The binder covered a largely nonpolar surface of a polyketide cyclase from Pseudomonadota, formed by several loops rich in proline and methionine and by one side of a helix. The effects described here were computed from the interfaces of predicted structures, and neither structures nor outcomes were measured.

Target sequence: MGNMNLKIQRDFDFPIARVWDVLGDFGNIGWGAPGIQVDQIGTGPGMTRRLHMPGMEPIDEVLEAIDHSARRFSYTIPRGMPMPITNYRAEVELESLGDDRCRVHWGAVGDATGDFTGEQAAEILNGAYAQMLDALNAHLSQG

Starting sequence of the 63-residue minibinder: DKIEVVGFLLGMAKNLLKEAIKIEKKEKKNGKDNKKTEKIIKFLEKVAEKFLKIALKILKEMQ

The predicted pose of the binder on its target:
Amino acid sequence: MGNMNLKIQRDFDFPIARVWDVLGDFGNIGWGAPGIQVDQIGTGPGMTRRLHMPGMEPIDEVLEAIDHSARRFSYTIPRGMPMPITNYRAEVELESLGDDRCRVHWGAVGDATGDFTGEQAAEILNGAYAQMLDALNAHLSQG
Amino acid sequence: DKIEVVGFLLGMAKNLLKEAIKIEKKEKKNGKDNKKTEKIIKFLEKVAEKFLKIALKILKEMQ
């Protein structure tokens, strides 16, 4: 187990099935990275969503496992991680809060790189997660 | 949409700079090794600058 650990949660005022339709479609990340070119390589566990950041090396996010009945998936970032973290592994799981609400649980482990502590790396990651969850809420509010 | 890409890049830069400020304040309070703190701050600022330069380039291309 690495020295970087993060677990966050956020409630959404949308049915769990609506939120899972977005999050469980691993290859479709445009809601969270609008305008970024994404290549989907493969399908199901082992598939890669490759994000082409302008002027940077691509970020490869690889689906490790997905369970649609549990509304849970896990993924890694073996290449292109822009934050000071290596051996990154994350898990996303949804929890129903009734017919019209749900909770997204998002956790990650990894190793802080360079002179960063695990806590510092986790706080940087927390900021990125907050940005993604804000984008998710905006996306759901449009549709 | 190019403006959406700019917004995403600015968000990334903001996150990095907010963390840099937080680290600087915390390490000054603790009296820790300023050389290590400077390296961490410089790294975060350098990555944030990269995002800002790309965003600016896109904005220029929209004019």

The binder's first helix ran from target Pro34 along the target helix to Gln120, while its second lay against the loops carrying Pro54 and Phe116. Each design was made from the running best and compared with it.

The I23N variant's predicted grip on the target loosened. Ile23, on the binder's first helix, had rested against target Gln120, and with asparagine the complex could not be placed reliably. A polar amide may have suited this spot poorly.

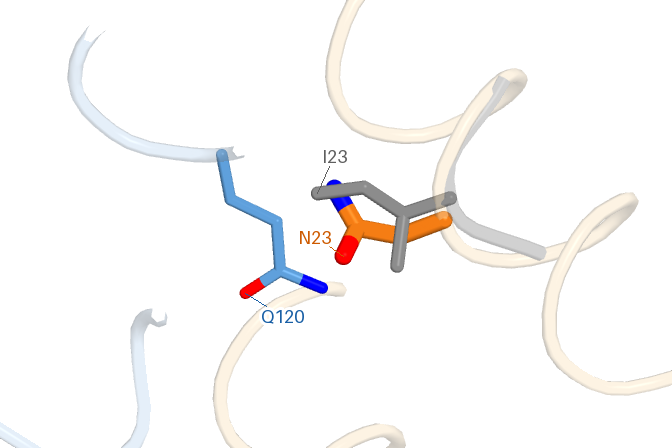
I23N near target Gln120, overlaid on the earlier design's pose, with the old side chain gray, the new one orange and target residues blue. Dashes in these pictures mark polar contacts in a single prediction; the text goes by what most predictions agree on, which may be fewer bonds.

The model said I23L/L44F left the interface about as strong as before. Binder Leu23 only grazed target Glu123, and position 44, on the second helix, shifted from target Phe116 to Ile124. New packing elsewhere may have offset the loss of backbone hydrogen bonds to target Gln131.

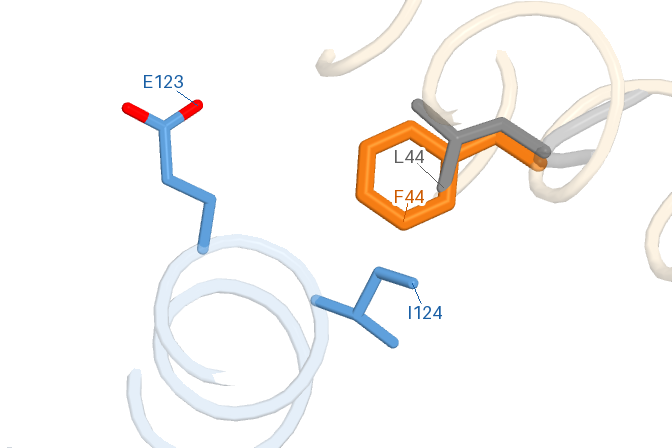
L44F with target Glu123 and Ile124, the old binder overlaid on the new pose.

When I23A/I54E was put into the binder, predicted affinity held. Binder Ala23 had no lasting contact, while Glu54, on the second helix, kept target Pro54 and added Gly55. Neither isoleucine seemed indispensable, and the starting design remained the running best.

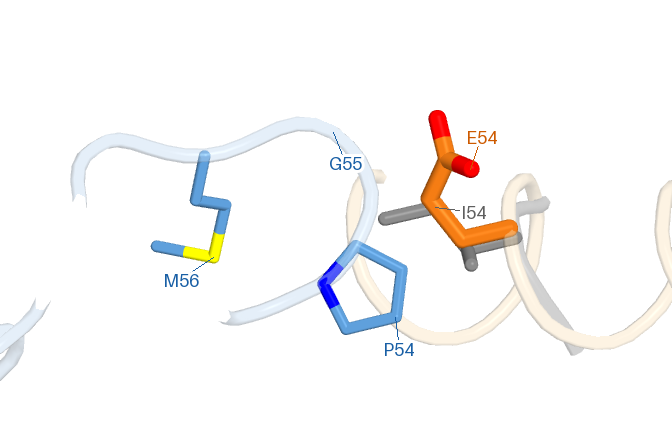
I54E with target Pro54, Gly55 and Met56.

Under V5A/M12E, predicted binding was better, and this design became the running best. On the binder's first helix, the smaller Ala5 still met target Gly35. Glu12 packed against and hydrogen-bonded to target Gln131, where methionine had offered a backbone bond, and binder Phe8 gained target Pro34. A closer fit or a better polar match could have helped, but the replacements were not tested separately.

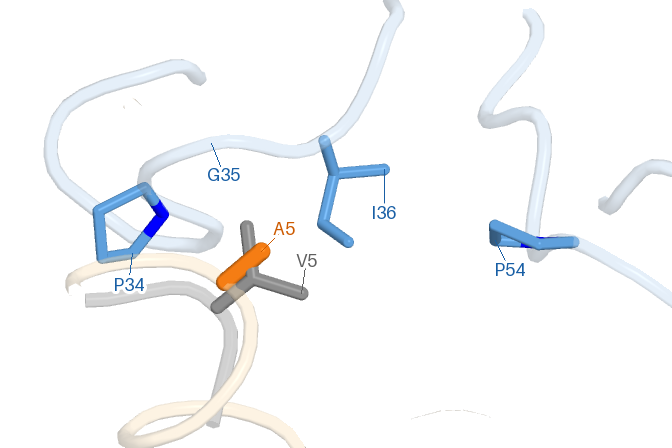
V5A with target Pro34, Gly35, Ile36 and Pro54.

With I40Y applied, binding was expected to go down sharply. Ile40, on the binder's second helix, had nestled against target Asp115 and Phe116, and the tyrosine variant had no dependable pose. The ring was probably too bulky for this site.

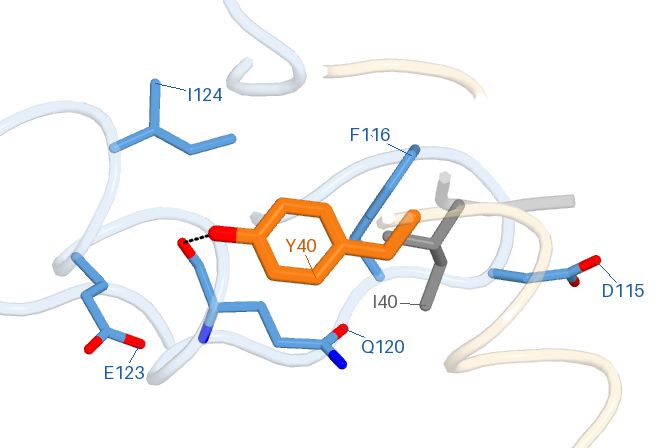
I40Y with target Asp115, Phe116, Gln120 and Ile124.

I54M, compared with the running best, was predicted to preserve affinity and was not kept. The binder's methionine stayed on target Pro54 and exchanged Met56 for Met53, apparently an even trade of nonpolar contacts.

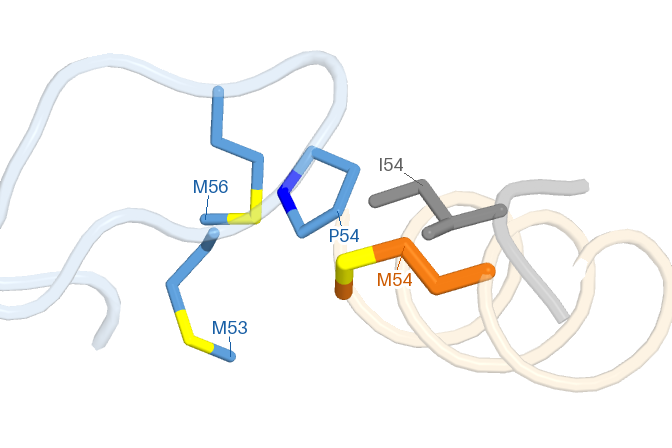
I54M with target Met53, Pro54 and Met56.

The F8Y/F43Y variant's modelled grip tightened, making it the running best. Binder Tyr8 kept target Ala33 and Ile36, swapped Pro34 for Met53 and formed a backbone hydrogen bond to Gln131. On the second helix, Tyr43 still lay against target Pro84 and Phe116 and added a hydrogen bond to the backbone of Pro82. Tyrosine offers a hydroxyl without giving up aromatic packing, though either replacement could have supplied the gain.

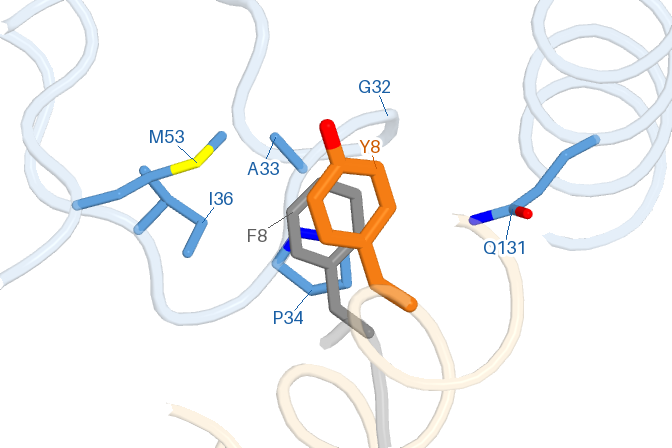
F8Y with target Ala33, Pro34, Ile36, Met53 and Gln131.

According to the model, K36R/I40Y greatly weakened the interface. Binder Lys36 and Ile40 had both touched target Asp115, and no trustworthy pose emerged after their replacement. Since I40Y had done similar damage alone, the arginine could not be judged.

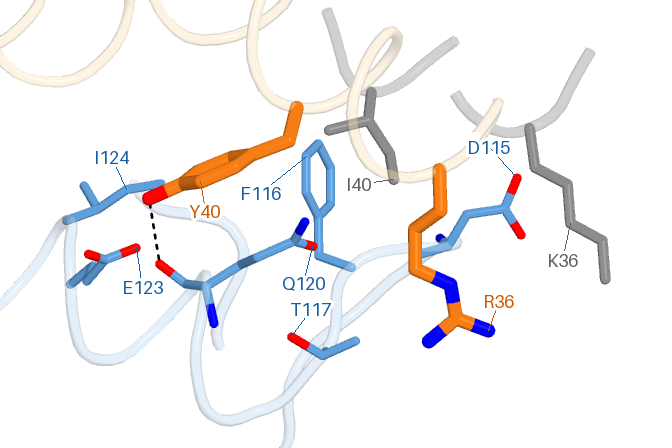
K36R/I40Y with target Asp115, Phe116, Thr117 and Gln120.

When N15T/I40Y was introduced, predicted affinity fell steeply, and the binder's placement was uncertain. Asn15, on its first helix, had hydrogen-bonded to the backbone of target Ile124 and lain against Gly127. The shorter threonine might not reach that backbone, but Tyr40 could account for the whole drop.

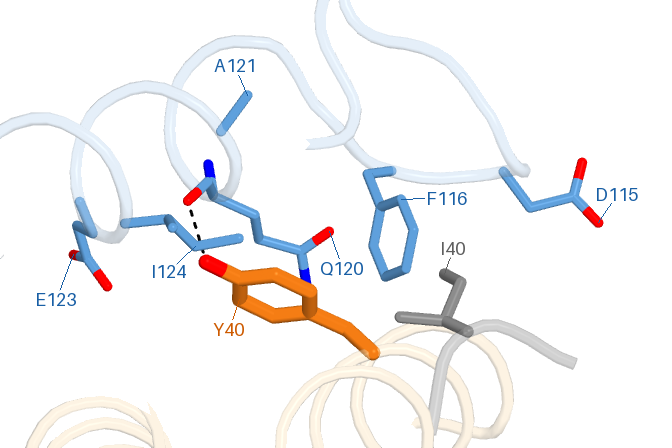
I40Y with target Asp115, Phe116, Gln120 and Ile124.

Under K26R, computed binding improved, and the replacement was carried forward. Lys26, on the binder's first helix, had paired with target Glu119 at the start but by now had no stable partner. Arginine formed a salt bridge with target Glu123, probably helped by its reach and broad charged tip. It may also have eased repulsion between that glutamate and binder Glu19.

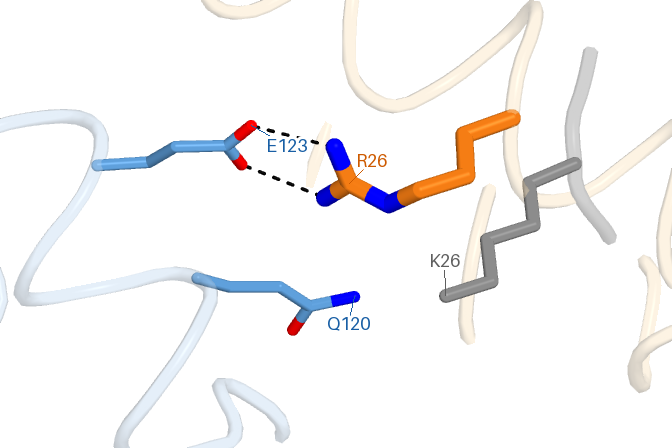
K26R with target Gln120 and Glu123.

With K57I applied, binding was predicted to go down. Neither lysine nor isoleucine, near the end of the binder's second helix, made lasting contact with the target, so the contacts did not explain the loss.

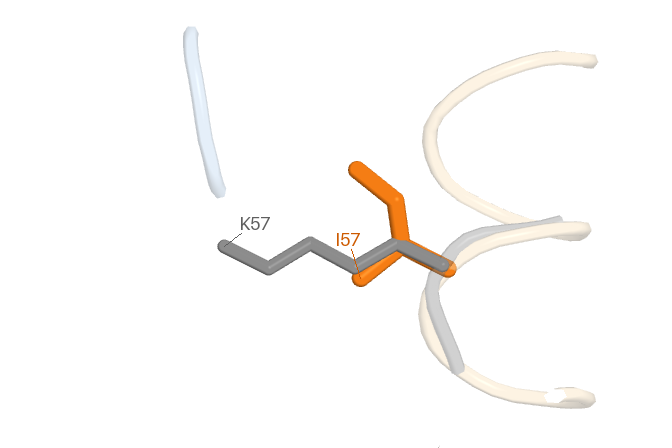
K57I, with no target residue close enough to be drawn.

V47Q, set against the running best, was predicted to enhance affinity and was kept. Val47, on the binder's second helix, had only brushed target Pro82, whereas glutamine hydrogen-bonded to its backbone. The longer side chain seemed to bridge the gap and give the proline's carbonyl a donor.

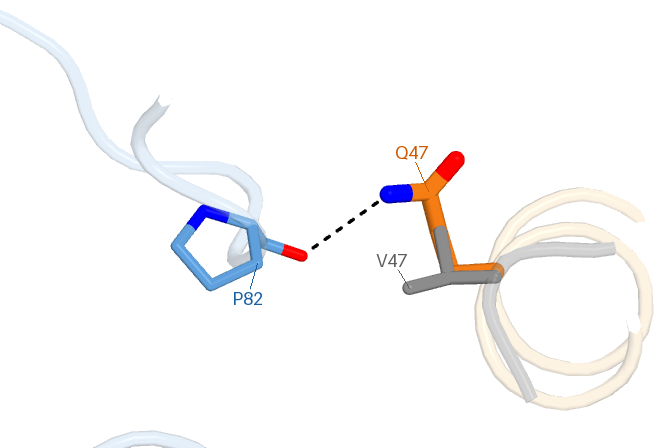
V47Q with target Pro82.

The K50R variant's predicted grip slackened. Both side chains, on the binder's second helix, leaned on target Met56, so arginine found no new partner. Binder Asn15 also lost its hydrogen bond to the backbone of target Ile124, perhaps through a small shift in pose.

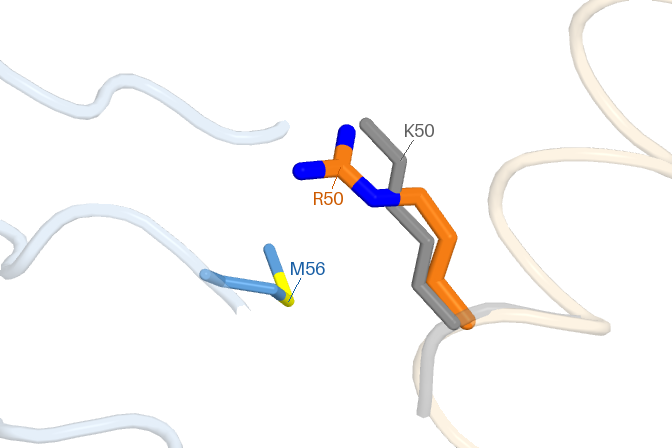
K50R with target Met56.

The model said I54A strengthened the interface, and this design became the running best. Binder Ala54 kept target Pro54 but gave up Met53 and Met56. Meanwhile, binder Leu9 reached target Met53, and binder Lys57 and Ile58 closed on target Pro54. A small side chain probably let the helix settle nearer the loop than isoleucine, methionine or glutamate had allowed.

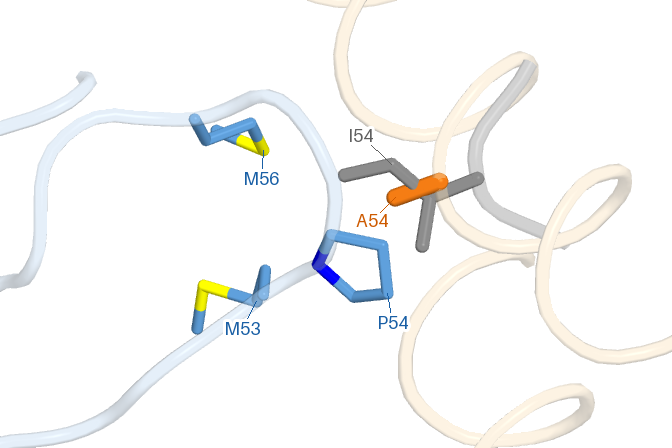
I54A with target Met53, Pro54 and Met56.

When Y43L/L44F was put in, predicted affinity fell heavily. Binder Leu43 kept target Phe116 but lost Pro84, while Phe44 met target Phe116 and Ile124 as leucine had. The first helix lost contacts with target Gly32, Ile124 and Gln131, despite a new hydrogen bond from binder Glu12 to Gln131 and a salt bridge from binder Lys39 to target Asp115. L44F had been tolerated in an earlier pairing, so losing the ring at 43 was the likelier cause, though unproven.

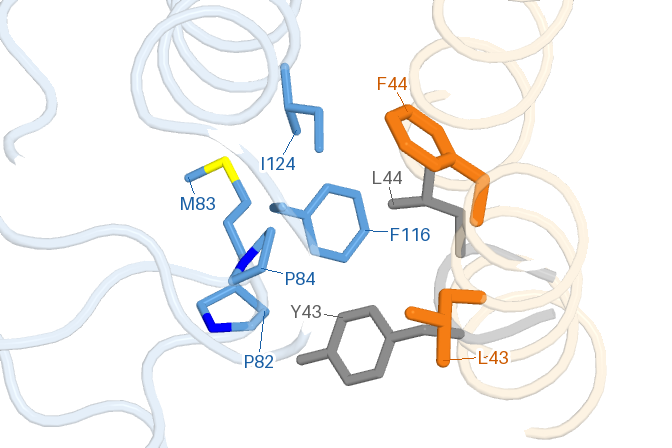
Y43L/L44F with target Pro82, Pro84, Phe116 and Ile124.

Under D1S/I40Y, modelled binding was far worse. At the binder's tip, serine skimmed target Gly35 just as aspartate had. Binder Tyr40 met target Asp115 and Phe116 and even hydrogen-bonded to the Asp115 backbone, but binder Gly11 lost its bond to target Gln131 and binder Ile23 left target Gln120. The ring may have fitted only by displacing the first helix.

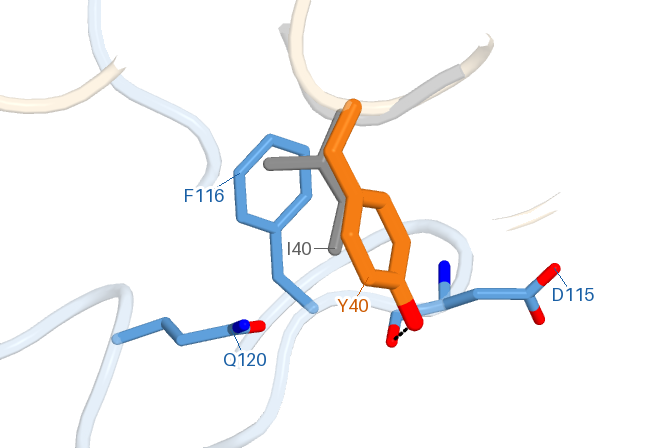
I40Y with target Asp115, Phe116 and Gln120.

The best design overall carried V5A/F8Y/M12E/K26R/F43Y/V47Q/I54A. It was predicted to bind far better than the starting design, and its interface was modelled with confidence.

Final sequence: DKIEAVGYLLGEAKNLLKEAIKIEKREKKNGKDNKKTEKIIKYLEKQAEKFLKAALKILKEMQ

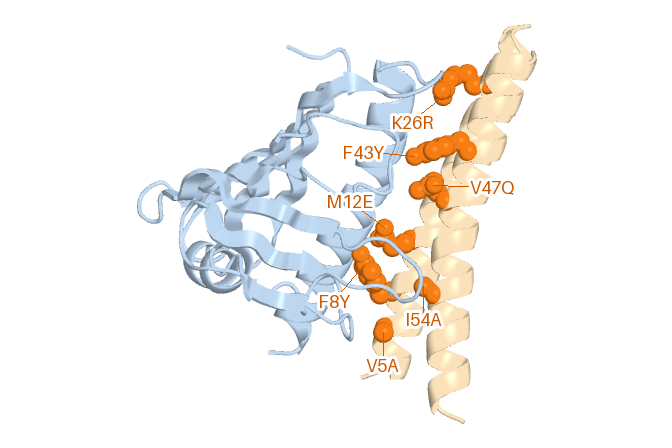
The whole final complex, with the target pale blue, the binder pale orange and side chains differing from the start as orange spheres.

The predictions favored nonpolar packing around target Phe116 and Ile124, supplied by Ile40, Leu44 and an aromatic ring at binder position 43, which also reached target Pro84. Binder Tyr8 covered the target loop from Gly32 to Ile36, with Ala5 beside it, although those two replacements were only tested in pairs with others. Binder Leu9 and Phe51 met target Met53, and alanine at binder position 54 suited the target's Pro54 loop best.

Polar side chains were favored where they reached a specific partner: binder Arg26 with target Glu123, binder Gln47 with the backbone of target Pro82, and the retained binder Asn15 with the backbone of target Ile124. Binder Glu12 had no lasting contact in the final model, leaving its role uncertain. Above all, the predictions argued against tyrosine at binder position 40 and against Y43L/L44F, and less strongly against asparagine at 23, arginine at 50 and isoleucine at 57.